Variants of a nanobody designed against ribosomal protein L22

The binder covers a largely helical surface of 50S ribosomal protein L22 from Candidatus Legionella polyplacis, together with a lysine-rich strand and loop near the N terminus. Every structure, contact and binding outcome described here is a computational prediction, not a measurement.

Target sequence: MEVKVKLKNAPISAQKCKLIVNVIRNKTLSDSINILRFLPKKGARILLKMLESLISNAENNHNIDIDSLKISVIYVNDGIKFKRIVPRAKGRSNKIYKKFCHIVIKASDGGKVN

Starting nanobody (VHH) sequence: EVQLLESGGGLVQPGGSLRLSCAASGRISSALSLAWFRQAPGKERELVSEITRGGRIEYADSVKGRFTISRDNSKNTLYLQMNSLKPEDTAVYYCNAWYRSGEELEFYWGQGTLVTVSS

Structure prediction before any mutation:
């Protein structure tokens, strides 16, 4: 059984994101969440929200034992780059990060339960 | 697609209180999480408080016992009640929301509201 989440244009560079991804690759969702909660990195909170979304999806859409879920796939792509900081007049300037990434996470319990 | 608008900031004396509001254009009852962040001059934006869809609430240690996060789904508004304010609470406060649309996760920030705690 597999559940998936994706986040487009996460406000972190793909390079920085991959460093954190390597810490949680191939771990259970529970272990990964515990690790991410205590990392004082911006990317850790982003990934934590993604894992919480996976759990919510698994609980709502499947009869899945959350403790058996392991991260099976994490894919990080370069996203949009804003190479200019445009001083817009509306007081909303600088909402846009310089580098972004796209993140996909899949988790699996590894079994086909009859 | 979701717009967040903070209000309620201002100048207040130490020991005073303020209530911040965050009006949302999207349904806050469907958000995965709703949060307040703050950013003092020269510092990184930090989490102040968060409430999840399941009702779990978290506070930064520095504000525990003084601040209360809440939401009113009928008014589609997130609140932060700030009591016993201290000068170190001076910051721009931002509303943050995370939503799930199918397999896609989205996040939104407001523009911020300034809170100044000073004699």
């Amino acid at each position: 059984m597999e559940v998936k989440v994706k986040l487009k244009n996460a406000p972190i560079s793909a390079q920085k994101c991959k460093l954190i991804v390597n810490v949680i690759r191939n771990k259970t969702l529970s272990d990964s969440i515990n690790i991410l909660r205590f990392l004082p990195k911006k990317g850790a909170r982003i990934l934590l929200k993604m894992l919480e979304s996976l759990i919510s999806n698994a609980e709502n859409n499947h009869n899945i034992d959350i403790d058996s879920l392991k991260i099976s796939v994490i894919y990080v792509n370069d996203g949009i780059k804003f190479k200019r900081i445009v001083p817009r007049a509306k007081g909303r300037s600088n909402k846009i990060y310089k580098k972004f990434c796209h993140i996909v996470i899949k988790a699996s319990d590894g079994g086909k339960v009859n | 697609e979701v717009q967040l608008l903070e209000s309620g900031g201002g100048l207040v004396q130490p020991g005073g209180s303020l209530r911040l509001s965050c009006a949302a254009s999207g349904r806050i009852s469907s958000a995965l999480s709703l949060a307040w962040f703050r950013q003092a001059p020269g510092k990184e934006r930090e989490l102040v408080s968060e409430i999840t869809r399941g009702g779990r609430i978290e506070y930064a240690d520095s504000v525990k016992g003084r601040f209360t996060i809440s939401r009113d789904n009928s008014k589609n508004t997130l609140y932060l009640q700030m009591n016993s304010l201290k000068p170190e609470d001076t910051a721009v406060y931002y509303c943050n929301a995370w939503y799930r649309s199918g397999e896609e996760l989205e996040f939104y920030w407001g523009q911020g509201t300034l809170v100044t705690v000073s004699s």

Residues are numbered sequentially along each chain, not by an antibody scheme. Each trial is compared with the parent sequence, meaning the best design up to that point.

In trial 1, E50W/E104W is likely to be highly detrimental to binding. In the parent, CDR2 residue E50 forms salt bridges with target R45 and K49, and CDR3 residue E104 forms one with target K8. The variant cannot be placed reliably on the target. Replacing complementary charges with bulky rings is a plausible cause, although the two mutations cannot be judged separately.

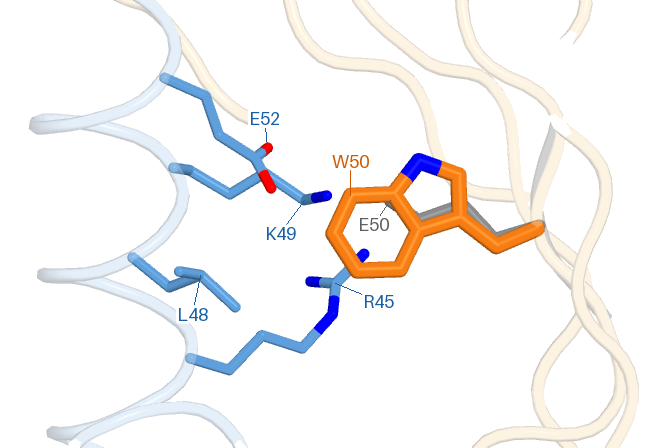
E50W, overlaid on the parent's pose, with the old side chain gray, the new one orange and target R45, L48, K49 and E52 blue. Each close-up shows one of several predicted models, with close polar atoms joined by dashes; some don't hold up in repeat predictions, and the text doesn't count them.

Under N96G in trial 2, predicted affinity drops sharply. N96 in CDR3 hydrogen bonds to target R45, and with glycine no dependable binding mode emerges. Both the missing bond and a more flexible loop base may contribute.

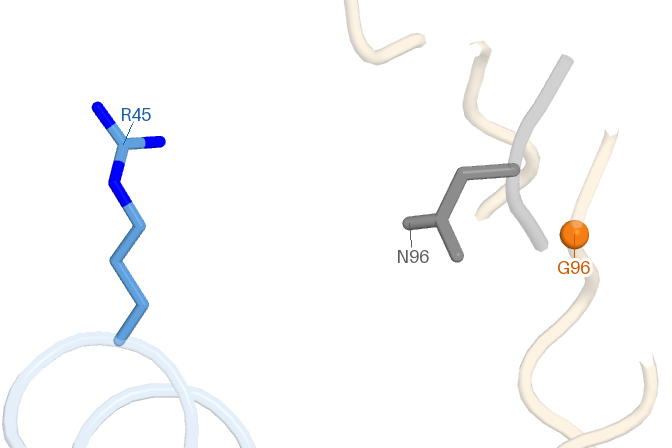
N96G beside target R45.

The binder carrying L105E, in trial 3, shows a large loss of predicted affinity. L105 in CDR3 pairs its backbone with target K6 and rests against target K49 and M50. The variant's position is uncertain, probably because a carboxylate is costly to bury here, even near a lysine.

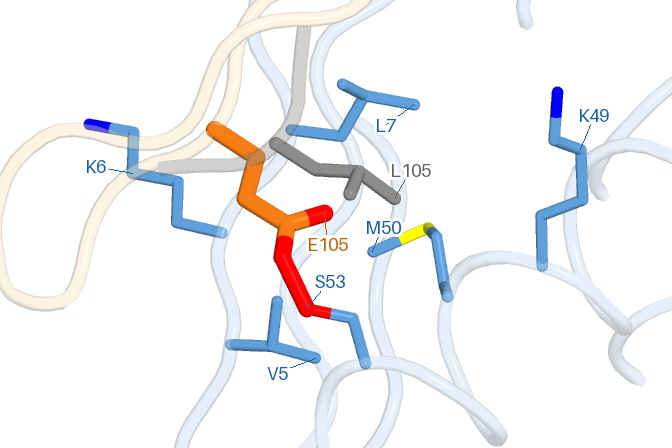
L105E with target V5, K6, L7, K49, M50 and S53.

After R100A in trial 4, computed affinity is higher. This CDR3 arginine lies against target N57, whereas alanine only grazes target S53, so the contacts do not explain the gain. R100A enters the parent sequence.

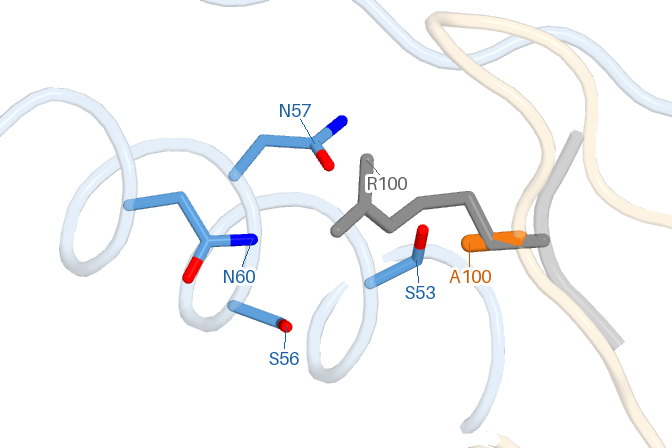
R100A with target S53, S56, N57 and N60.

In trial 5, R53Y is expected to be highly beneficial for binding. The CDR2 arginine offers a hydrogen bond to target S56. Tyrosine instead lies across target E52, I55, S56 and E59 and hydrogen bonds to E59. Its ring appears well suited to covering adjacent helical turns while presenting a hydroxyl to the acid. R53Y is carried forward.

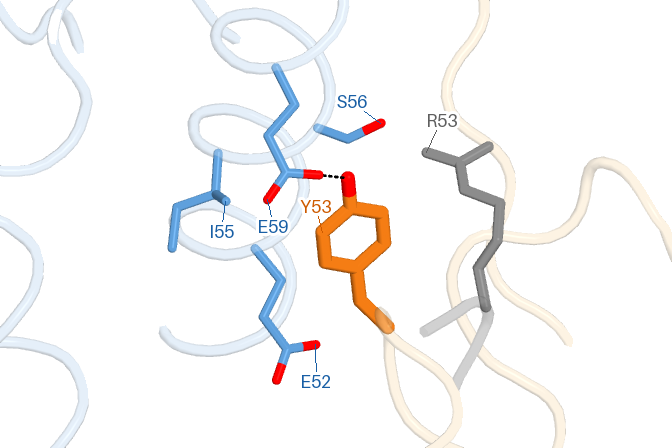
R53Y with target E52, I55, S56 and E59, the earlier binder overlaid on the new pose.

Under L32I in trial 6, predicted affinity holds roughly steady. In CDR1, leucine touches target K49, E52 and S53, and isoleucine keeps the latter two, suggesting that this K49 contact is dispensable. The parent retains L32.

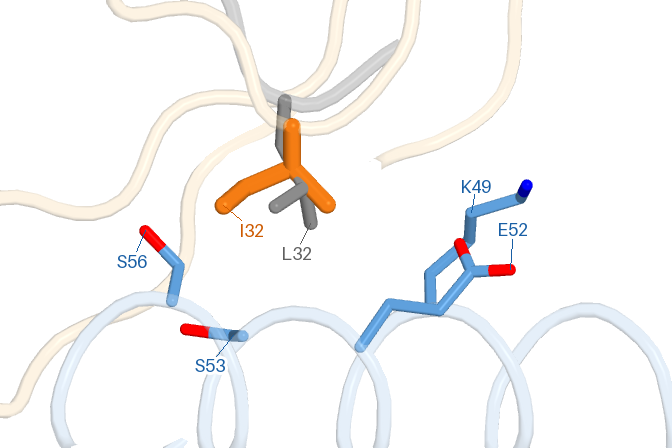
L32I with target K49, E52, S53 and S56.

In trial 7, the binder carrying W98L/E103D shows a large loss of modelled affinity. Within CDR3, W98 spans target L7, I46 and K49, while leucine reaches only K49. D103 preserves the glutamate's salt bridge to target K4 and backbone bond to target K6. The binder shifts, losing CDR1 contacts with the helix and gaining framework contacts with target K16, I96 and Y97. The contacts point toward the missing tryptophan, but this trial does not isolate it.

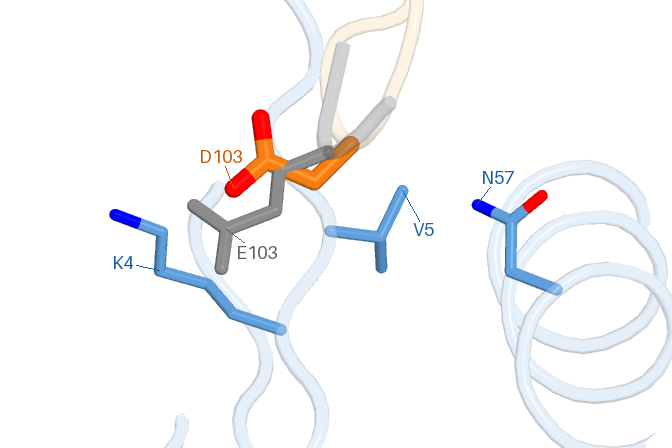
E103D with target K4, V5 and N57.

After Y53S in trial 8, predicted affinity is much lower. Serine makes no persistent contact where tyrosine covers the target helix from E52 to E59. A hydroxyl apparently achieves little without the ring's reach and surface.

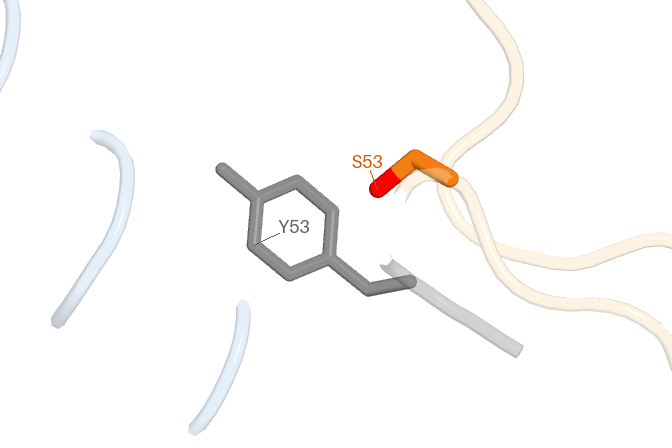
Y53S, with the parent overlaid on the new pose and no target residue near enough to draw.

In trial 9, E103L is likely to be detrimental to binding. Leucine still lies against target K4 and keeps the backbone bond to target K6, but it cannot form the K4 salt bridge. An acid seems preferable beside this basic strand.

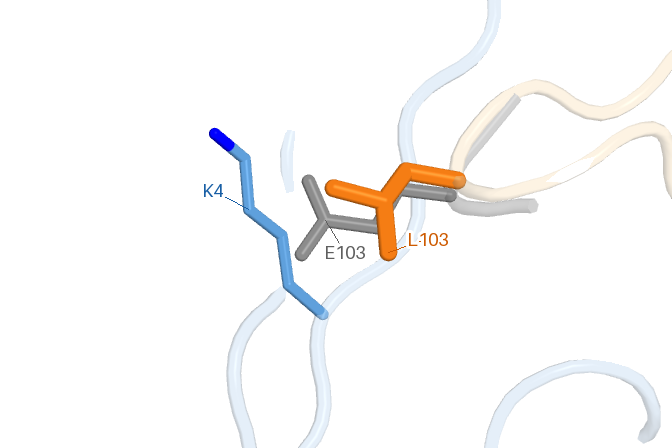
E103L beside target K4.

Under E103G in trial 10, computed affinity falls steeply, and no reliable complex is obtained. Unlike leucine, glycine has no side chain to lay against target K4, and its flexibility may also loosen the backbone pairing with target K6.

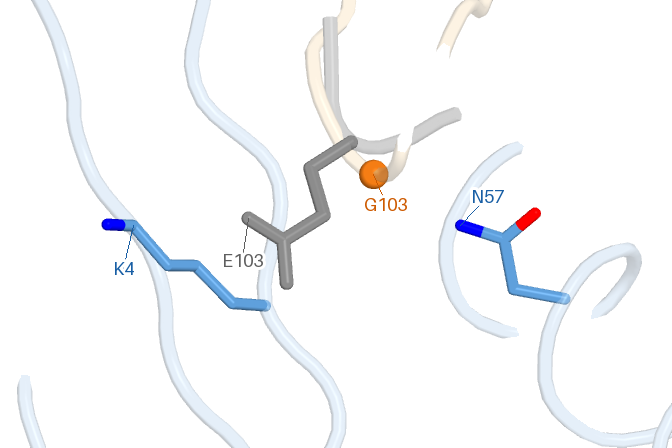
E103G with target K4 and N57.

The binder carrying L32I/A100R, in trial 11, shows a gain in predicted affinity. I32 keeps only target S53 of leucine's partners. The restored R100 lies along target S53, S56 and N57 and hydrogen bonds to S56, although binder E103 loses its salt bridge to target K4. Because L32I alone is about neutral, arginine probably supplies the gain. The contrast with trial 4 may reflect context, since binder R53 then supplies the hydrogen bond to target S56 and its replacement by tyrosine could free that partner. Both mutations enter the parent sequence.

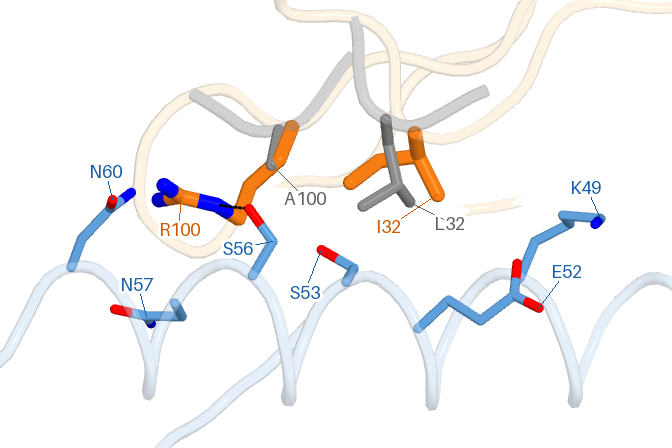
L32I/A100R with target K49, E52, S53, S56, N57 and N60.

After I32V/R100Q in trial 12, modelled affinity is much lower. Valine scarcely reaches target S53, and glutamine hydrogen bonds to that serine but gives up arginine's broader coverage. Binder E103 regains its salt bridge to target K4, while binder E104 loses one to target K6. Thinner packing on the helix may explain the loss, with each mutation's share unresolved.

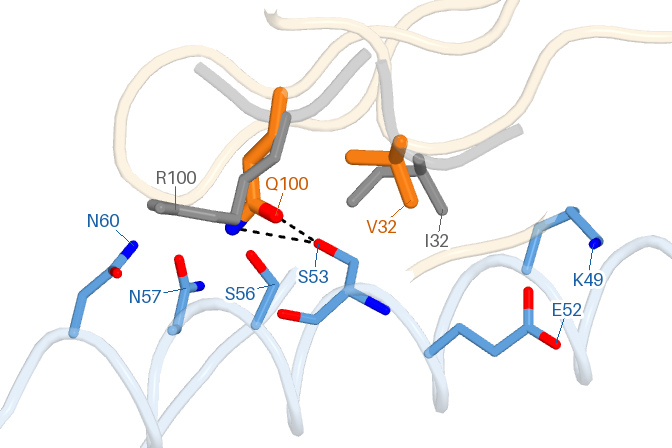
I32V/R100Q with target K49, E52, S53, S56, N57 and N60.

In trial 13, A35W/Y53Q is predicted to be highly detrimental to binding. A35 in CDR1 only brushes target R45, whereas tryptophan presses against target R45 and I46. Glutamine keeps none of Y53's contacts. The binder moves, losing the bond from N96 to target R45 and bringing its own R45 near the similarly charged target K42. Loss of the tyrosine could suffice, given trial 8, but crowding by W35 may add to it.

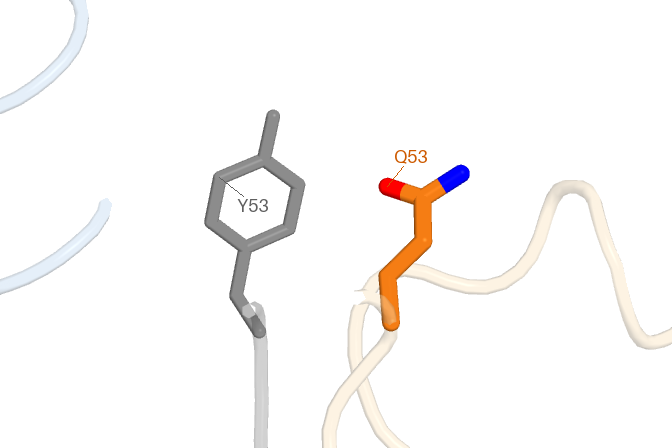
Y53Q, with the parent overlaid on the new pose and no target residue within drawing range.

Under W98D in trial 14, predicted affinity goes down. Aspartate makes only glancing contact with target R45 and K49, giving up tryptophan's hold on target L7 and I46, and binder F107 leaves target P11. A complementary charge seemingly cannot replace the broad nonpolar contact.

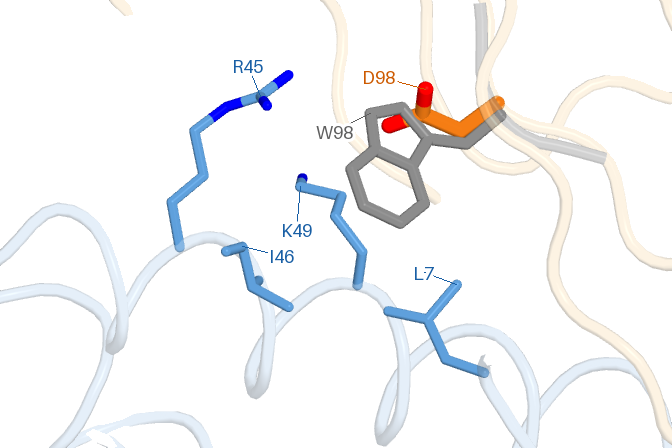
W98D with target L7, R45, I46 and K49.

In trial 15, the binder carrying I32G shows a large loss of computed affinity. Glycine removes the side chain that meets target S53, and the variant has no well-defined placement. A bulky aliphatic residue may support the shape of CDR1 as well as touching the helix.

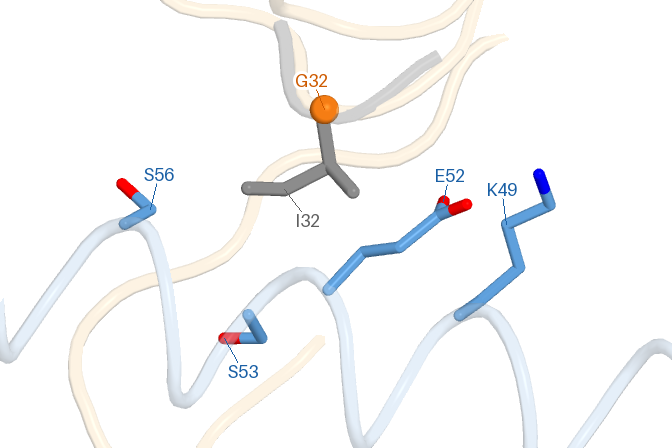
I32G, overlaid on the parent's pose, with target K49, E52, S53 and S56.

After W98L in trial 16, predicted affinity is much lower. Leucine loses target I46 and only skims target L7 and K49. The binder shifts, and its I32, S33 and F37 lose their contacts with the helix. W98L alone thus produces a large loss like that in trial 7, suggesting that the indole helps set the binding orientation. Aspartate may be less damaging because of the nearby positive charges, but the contacts do not settle this.

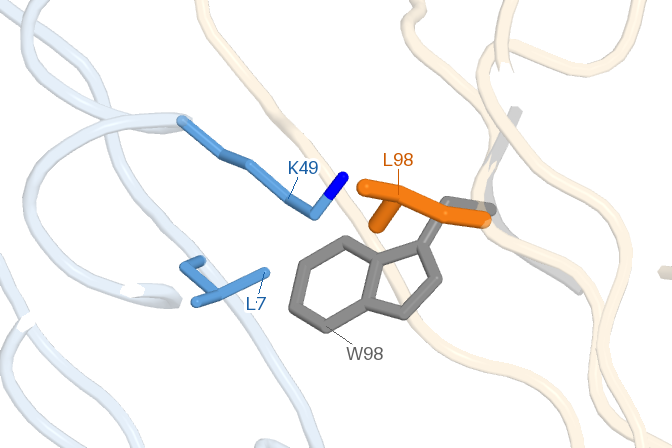
W98L with target L7 and K49, the parent overlaid on the new pose.

The best design overall is that of trial 11. It differs from the start by L32I/R53Y, has a confidently modelled interface and is predicted to bind much more strongly.

Final sequence: EVQLLESGGGLVQPGGSLRLSCAASGRISSAISLAWFRQAPGKERELVSEITYGGRIEYADSVKGRFTISRDNSKNTLYLQMNSLKPEDTAVYYCNAWYRSGEELEFYWGQGTLVTVSS

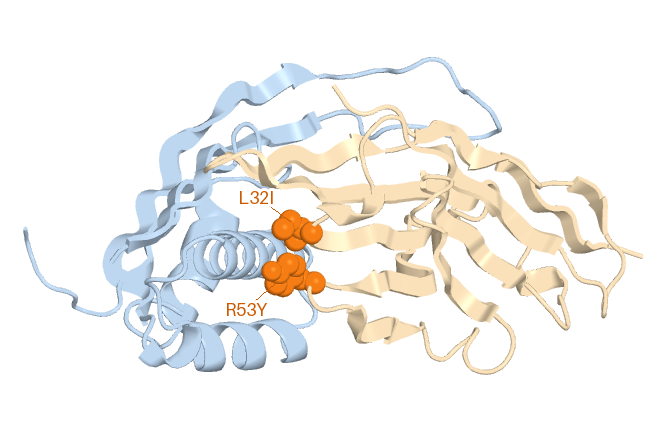
The final complex, with the target pale blue, the binder pale orange and side chains that differ from the start as orange spheres.

The predictions favor a binder with two aromatic anchors: Y53 on the target helix from E52 to E59, and W98 across target L7, I46 and K49. Along the helix they also favor leucine or isoleucine at binder position 32 and, alongside I32 and Y53, arginine at 100. Binder N96 supplies a hydrogen bond to target R45. At the target strand, the preferred arrangement is backbone pairing with K6 through an acidic residue at binder position 103 and a nonpolar one at 105. Binder E50 and E104 complement the target's positive charges, although they are tested only together. The predictions disfavor glycine at binder positions 32, 96 and 103, a negative charge at 105, and smaller, nonaromatic replacements for either anchor.